Student: The target is a DUF2508 domain-containing protein from Bacillaceae.

Target sequence: MFFRRKNWLRNEFDQELIQQLEHLKRNWLDQQSLLERSLDPSEDAIVQTKLAEAKYFYLFKEAKKRKVKIKRP

Starting nanobody, numbered sequentially along the chain: QLQLVESGGGLVQAGGSMRLSCAASGFSLIDIMGWHRQAPGKQRELVAKIFGTYTEYDDSVKGRFTISRDNTKNTVYLQMNSLKVEDTAVYYCAAEGLRSLEFYDYWGQGTQVTVSS

Computed backbone of the complex, before any changes:
Amino acid sequence: MFFRRKNWLRNEFDQELIQQLEHLKRNWLDQQSLLERSLDPSEDAIVQTKLAEAKYFYLFKEAKKRKVKIKRP
Amino acid sequence: QLQLVESGGGLVQAGGSMRLSCAASGFSLIDIMGWHRQAPGKQRELVAKIFGTYTEYDDSVKGRFTISRDNTKNTVYLQMNSLKVEDTAVYYCAAEGLRSLEFYDYWGQGTQVTVSS
Repeated sequence: MFFRRKNWLRNEFDQELIQQLEHLKRNWLDQQSLLERSLDPSEDAIVQTKLAEAKYFYLFKEAKKRKVKIKRP
Repeated sequence: QLQLVESGGGLVQAGGSMRLSCAASGFSLIDIMGWHRQAPGKQRELVAKIFGTYTEYDDSVKGRFTISRDNTKNTVYLQMNSLKVEDTAVYYCAAEGLRSLEFYDYWGQGTQVTVSS
């Protein structure tokens, strides 16, 4: 029976966080691409693109801070 | 292929203005771009970052420095106004992000900015 450790759980959490970052990045790229191809983008499309941008940027900053703490001896 | 090349540094009198440029070949709007600086005997510190419509500035440069980005030219700028002797440093262009599930940081070679009194 494998004994669950804090390090194992943190590694699984880090993998989920990085996967979420990748998802947010792709979502932002999709929103940006749609906005760039629009001749007359709606205010909603502009807001949604900015929201996707903020989600990625915020989570990226938090994930990078957690990576630094994880590597501390 | 990925390359950051700073230009525009030099000697300027206190109170003056200067614009730094960073040619960011191979980078795009997905990359978080920024300027850092390192004064003699000090640690490298963040000056400004830009991602999409979001910018961040170190408190010591707010109101004096402006970061901007021209994605059509793959170029990032730092407009520096009301320069002080304490702004003297090597200024580095940097790019960061996530690629292939790994964080990355790229750095330019730096450009010297010297502010004389």

Tutor: None of these binders has been made or tested, so all structures and binding effects are predictions.

Student: What does Tyr54Trp + Arg99Ser do to the binder? Tyr54 in CDR2 lies against the target's Glu53, Ala54 and Phe57, while Arg99 in CDR3 grazes target Lys25.

Tutor: Predicted affinity is about level, so the start remains the baseline. Trp54 trades target Phe57 for Lys50 and hydrogen-bonds to Glu53. Ser99 makes no lasting contact, suggesting the arginine is dispensable.

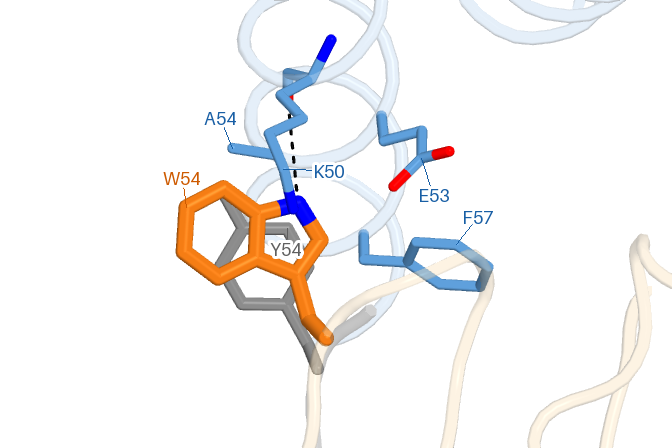
Tyr54Trp beside target Lys50, Glu53, Ala54 and Phe57, with the old side chain gray, the new orange and the target blue. Throughout, dashed lines are the polar contacts of just the one model drawn; the description keeps to bonds found in a majority of the models.

Student: And Glu96Met + Asp105Gln? Both CDR3 acids form salt bridges with target Lys64, and Glu96 also touches target Phe60.

Tutor: Predicted affinity falls sharply, and no reliable binding arrangement emerges. Lys64 probably needs an acidic partner, though the pair cannot tell us which matters more.

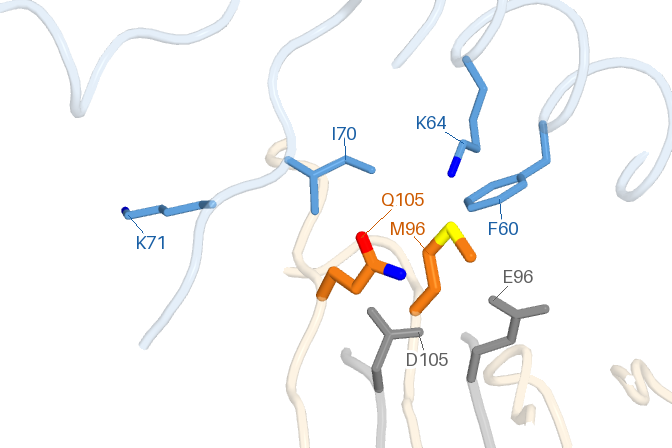
Glu96Met + Asp105Gln near target Phe60 and Lys64.

Student: Phe51 in CDR2 meets target Trp28, Glu53, Tyr56 and Phe57. What about Phe51Leu?

Tutor: It is predicted to be tolerated, without replacing the baseline. Leucine still reaches the aromatic residues, so a ring seems unnecessary here.

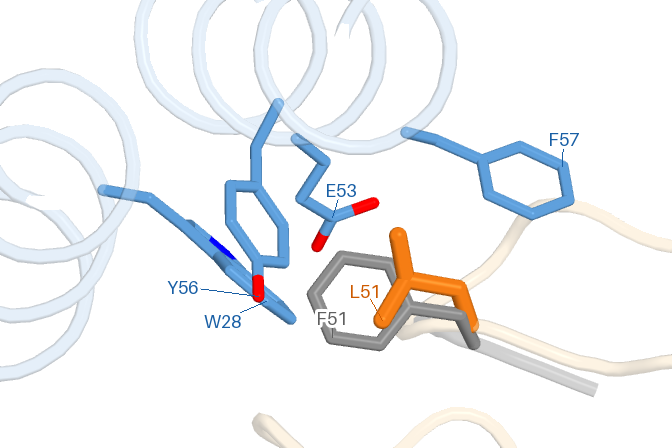
Phe51Leu among target Trp28, Glu53, Tyr56 and Phe57.

Student: How about Ile30Val + Leu98Trp? Ile30 in CDR1 touches target Lys25, Trp28 and Leu29. Leu98 in CDR3 rests on target Ile18, Leu21 and Glu22, its backbone hydrogen-bonded to Lys25.

Tutor: Predicted affinity rises, and this becomes the baseline. Both positions keep their partners, while Trp98 also reaches target Phe60 and hydrogen-bonds to Glu22. A large ring may cover this mostly hydrophobic helical surface more fully.

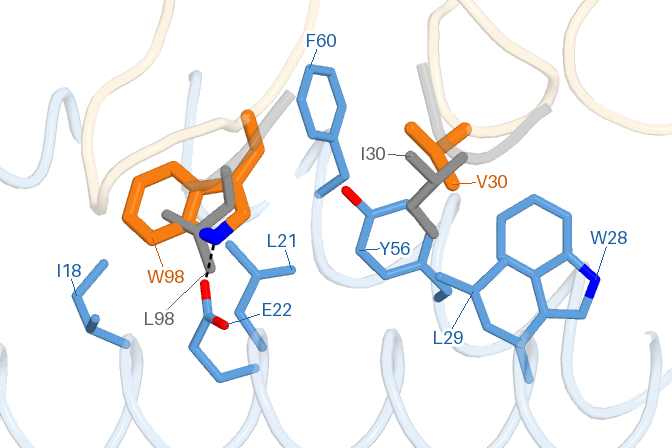
Ile30Val + Leu98Trp with target Ile18, Leu21, Glu22, Trp28, Leu29 and Phe60.

Student: What of Phe51Asp + Thr53Ser? Phe51 now sits against target Phe57 and Lys61, and Thr53 hydrogen-bonds to target Lys50 and Glu53.

Tutor: Predicted binding hardly moves, and the baseline stays. Ser53 holds on to Glu53. Asp51 forms a salt bridge with Lys61 as the binder's Glu56 loses its own, perhaps an even exchange.

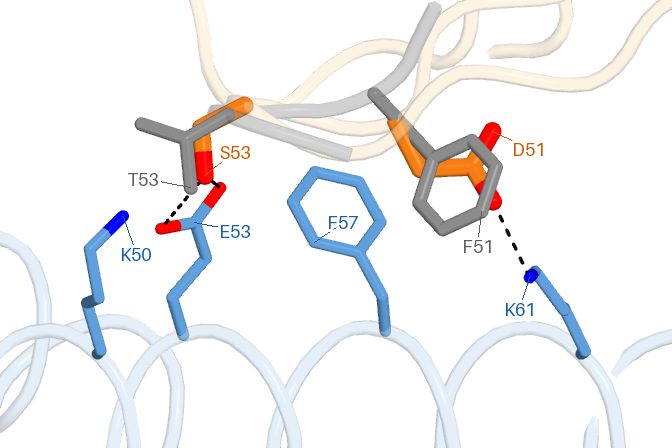
Phe51Asp + Thr53Ser beside target Lys50, Glu53, Phe57 and Lys61.

Student: And Tyr54Ile + Glu102Val? Tyr54 now touches target Lys50, Glu53 and Ala54, hydrogen-bonding to the Lys50 backbone. Glu102 in CDR3 has no stable partner on the target.

Tutor: This candidate is predicted to bind more weakly. Ile54 gives up Lys50 for target Phe57, and Val102 brushes target Ile70. The pair alone cannot assign the blame.

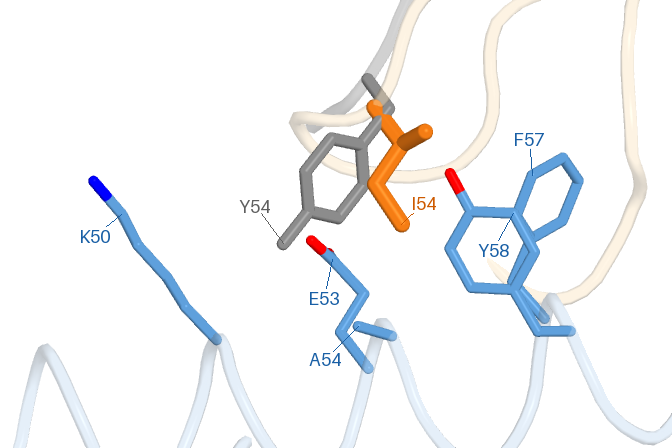
Tyr54Ile near target Lys50, Glu53, Ala54 and Phe57.

Student: Val30 touches target Lys25, Trp28 and Leu29. What does reverting it with Val30Ile do?

Tutor: The reversion is predicted to be neutral, so valine stays. Isoleucine still meets Trp28 and Leu29 on the target. This points to Leu98Trp as the source of the earlier gain.

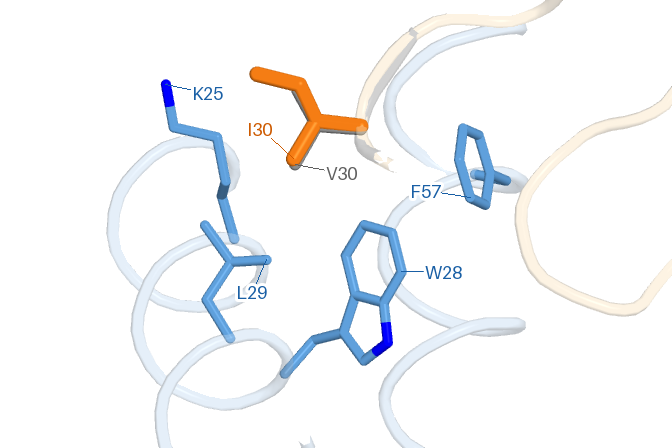
Val30Ile with target Lys25, Trp28 and Leu29.

Student: What about Tyr54Ile alone, removing the tyrosine that bonds to target Lys50?

Tutor: Predicted affinity is essentially unchanged, and the baseline stands. Contact with target Phe57 may offset the lost bond. That implicates Glu102Val in the earlier decline, at least alongside Ile54, though its contacts don't explain why.

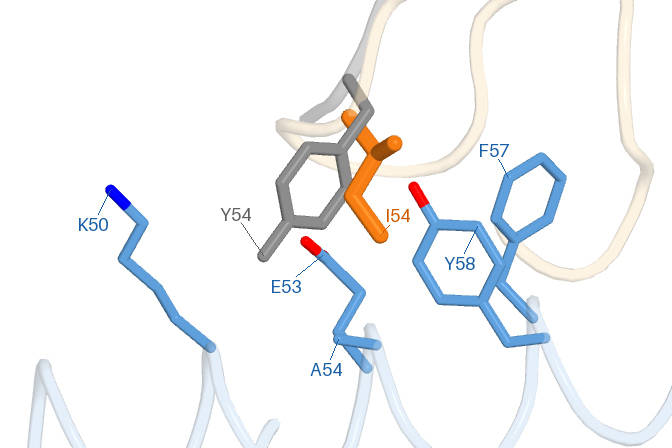
Tyr54Ile beside target Lys50, Glu53, Ala54 and Phe57.

Student: How does Leu29Phe + Trp98Phe fare? The binder's Leu29, in CDR1, touches target Trp28. Trp98 covers target Ile18, Leu21, Glu22 and Phe60.

Tutor: It is predicted to bind more tightly and becomes the baseline. Phe98 keeps that packing without the Glu22 hydrogen bond. Phe29 takes over target Lys25, Trp28 and Leu29 from Val30, while the binder's Asp31 gains a salt bridge to Lys25 and a hydrogen bond to target Tyr56. CDR1 may be better seated, but neither mutation is isolated.

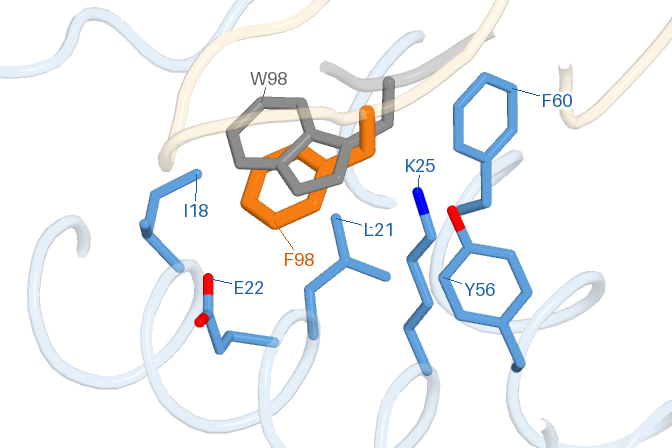
Trp98Phe among target Ile18, Leu21, Glu22 and Phe60.

Student: And Ile32Leu + Thr53Met? Ile32 in CDR1 leans on target Phe57 and Phe60, and Thr53 bonds to target Lys50 and Glu53.

Tutor: The pair is predicted to be damaging. Leu32 loses steady contact with the rings, and Met53 hydrogen-bonds only through its backbone. Either the altered branching or the missing hydroxyl could be responsible.

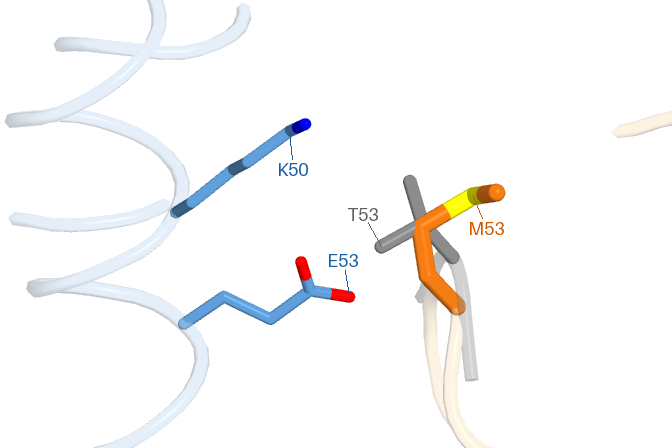
Thr53Met beside target Lys50 and Glu53.

Student: Thr53Lys + Tyr104Glu changes that same threonine and a CDR3 tyrosine that skims target Lys64. What happens?

Tutor: Predicted affinity falls. Lys53 loses the threonine's hydrogen bonds and puts a positive charge near target Lys50, while Glu104 makes no stable contact. Repulsion is a plausible contributor.

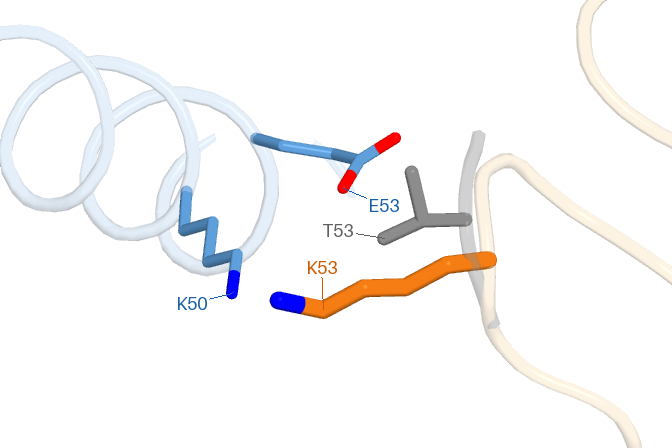
Thr53Lys near target Lys50 and Glu53.

Student: In this baseline, Tyr54 rests on target Glu53 and Ala54. What does Tyr54Asn do?

Tutor: It is predicted to be advantageous and joins the baseline. Asn54 hydrogen-bonds to Glu53. Tryptophan does too, without a gain, so a small polar side chain may suit this charged spot for reasons beyond that bond.

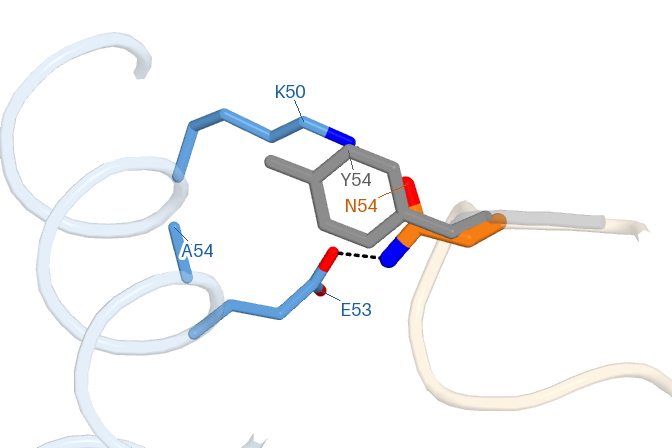
Tyr54Asn with target Lys50, Glu53 and Ala54.

Student: How about Phe29Glu + Phe51Trp? Phe29 covers target Lys25, Trp28 and Leu29, and Phe51 touches target Phe57.

Tutor: Weaker binding is predicted. Trp51 still meets Phe57, but Glu29 only grazes the target, and the binder's Glu56 loses its salt bridge. A carboxylate probably substitutes poorly for the ring against Trp28, although Trp51 may contribute.

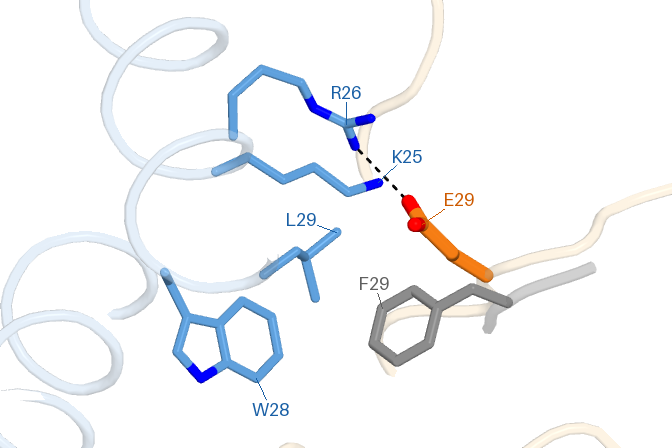
Phe29Glu beside target Lys25, Trp28 and Leu29.

Student: And Phe29Met alone, on that same patch?

Tutor: Predicted affinity falls here too. Met29 lies against target Trp28 and Gln32, and the binder's Asp31 and Glu56 lose their polar links to the target. Hydrophobicity alone seems insufficient, and the ring may help position CDR1.

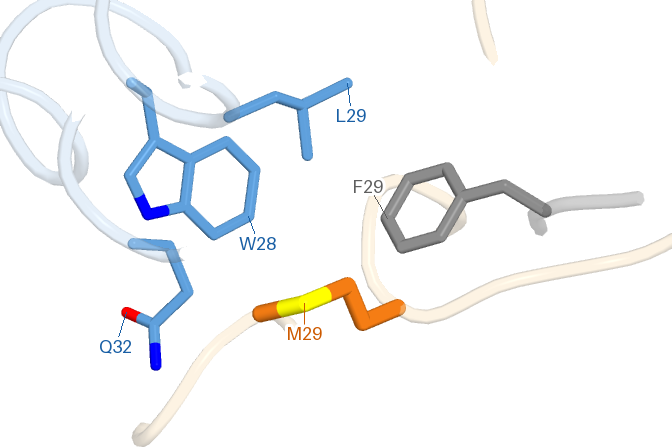
Phe29Met near target Trp28, Leu29 and Gln32, with the old binder overlaid on the new pose.

Student: What about Phe51Leu + Phe103Tyr? Phe51 touches target Phe57, while Phe103 in CDR3 nestles among target Leu21, Phe60, Ala63, Lys64 and Lys67.

Tutor: This candidate is predicted to bind more weakly. Leu51 keeps Phe57, but Tyr103 retains only Lys64, and the binder's Asp105 loses its salt bridge. Since Phe51Leu is tolerated in the starting design, the likelier problem is a hydroxyl in a snug, largely nonpolar site.

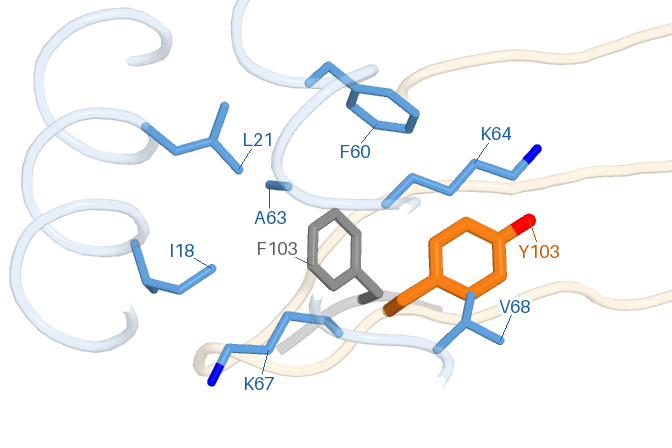
Phe103Tyr among target Leu21, Phe60, Ala63, Lys64 and Lys67.

Student: And Asp31Leu + Arg99Ile? Asp31 bonds to target Lys25 and Tyr56, while Arg99 has no lasting target contact.

Tutor: The pair is predicted to be severely damaging, leaving no dependable model of the complex. Losing the aspartate's polar links is the likelier cause, since serine is tolerated at 99, but isoleucine there could also hurt.

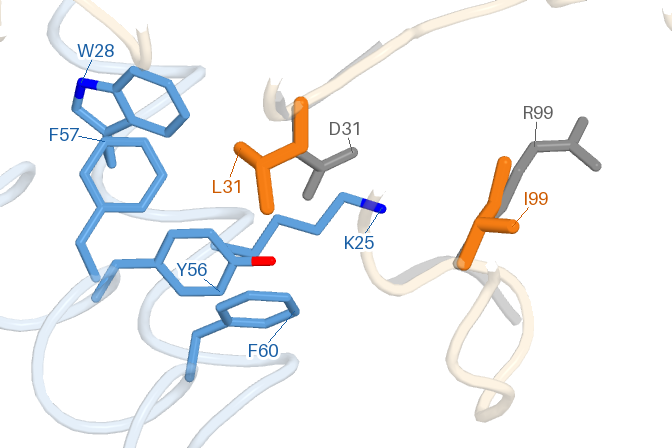
Asp31Leu + Arg99Ile near target Lys25, Trp28 and Tyr56.

Student: What does Phe51Arg + Gly52Leu do? Phe51 meets target Phe57, and Gly52 lightly brushes target Trp28, Glu53 and Phe57.

Tutor: Predicted affinity drops. Arg51 forms a salt bridge with Glu53, and Leu52 reaches target Trp28 and Gln32, but the binder's Thr53 loses its hold on Glu53. The new contacts seem to displace more useful ones.

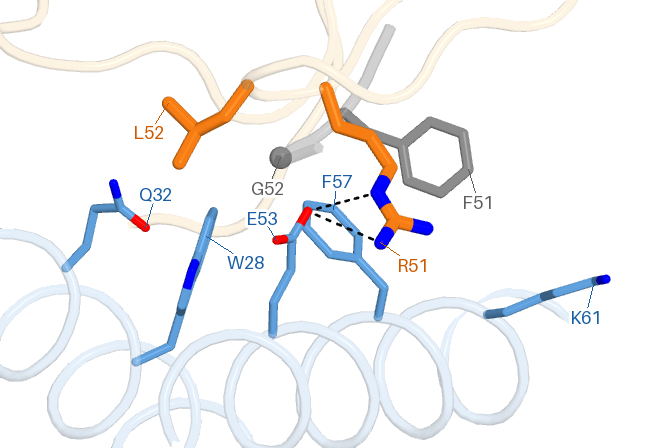
Phe51Arg + Gly52Leu with target Trp28, Gln32, Glu53 and Phe57.

Student: Gly97 in CDR3 only just reaches target Phe60. How about Gly97His?

Tutor: It is predicted to be damaging. His97 merely skims target Lys25 and Phe60. Elsewhere, Phe29 loses target Leu29, and the binder's Lys49 nears the like-charged target Lys61. Added bulk may nudge the binder out of place.

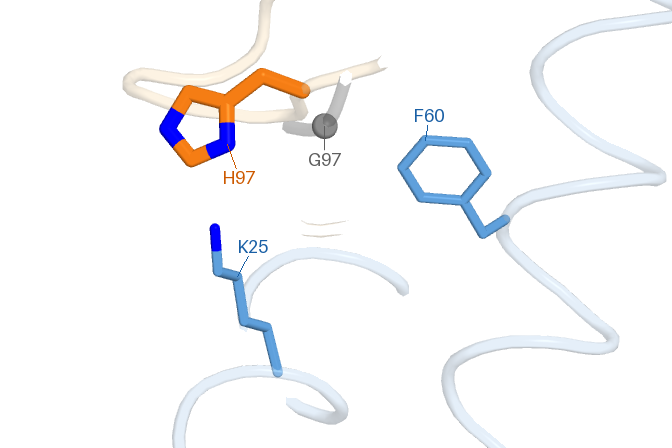
Gly97His beside target Lys25 and Phe60.

Student: And Gly97Lys + Phe98Ile, changing that glycine and the ring on target Ile18, Leu21, Glu22 and Phe60?

Tutor: Far weaker binding is predicted. Lys97 hardly engages the target, and Ile98 keeps only Phe60, also losing the backbone bond to target Lys25. A shorter, branched side chain probably cannot span the patch, and replacing the glycine may compound that.

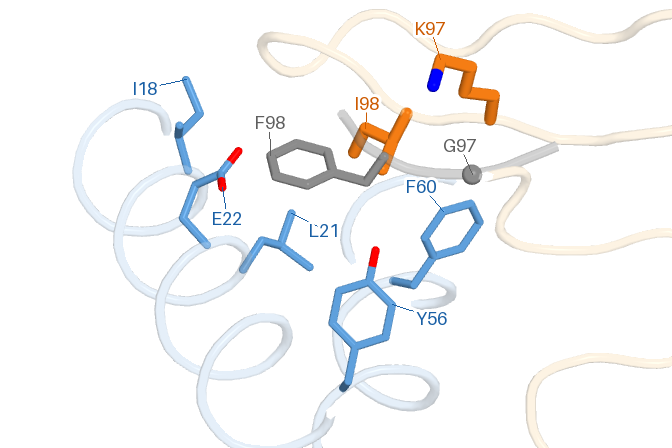
Gly97Lys + Phe98Ile among target Ile18, Leu21, Glu22 and Phe60.

Student: Which candidate is best overall?

Tutor: The one carrying Leu29Phe + Ile30Val + Tyr54Asn + Leu98Phe, which is predicted to bind far more tightly than the start, with a confidently modelled interface.

Its sequence: QLQLVESGGGLVQAGGSMRLSCAASGFSFVDIMGWHRQAPGKQRELVAKIFGTNTEYDDSVKGRFTISRDNTKNTVYLQMNSLKVEDTAVYYCAAEGFRSLEFYDYWGQGTQVTVSS

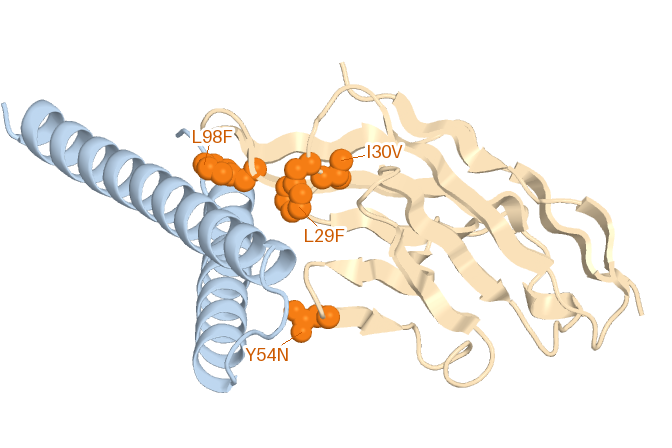
The whole complex, with the target pale blue, the binder pale orange and side chains that differ from the start as orange spheres.

Student: So what does this target want from a binder?

Tutor: The predictions favor hydrophobic packing against its helices: the binder's Phe29 on target Trp28, Ile32 on target Phe57 and Phe60, an aromatic at 98 across target Ile18, Leu21 and Phe60, and Phe103 by target Ala63. Around these, they favor acids facing the target's lysines, with Asp31 for Lys25, Glu56 for Lys61, and Glu96 and Asp105 for Lys64. Small polar residues at binder positions 53 and 54 supply hydrogen bonds to target Glu53.

Binder positions 30 and 51 look more forgiving. The predictions argue against giving up the ring at 29 or enlarging Gly97. On evidence from paired mutations, they also disfavor removing those acids, adding bulk at 52 or 53, placing positive charge near target Lys50, putting isoleucine at 98, or adding a hydroxyl to Phe103.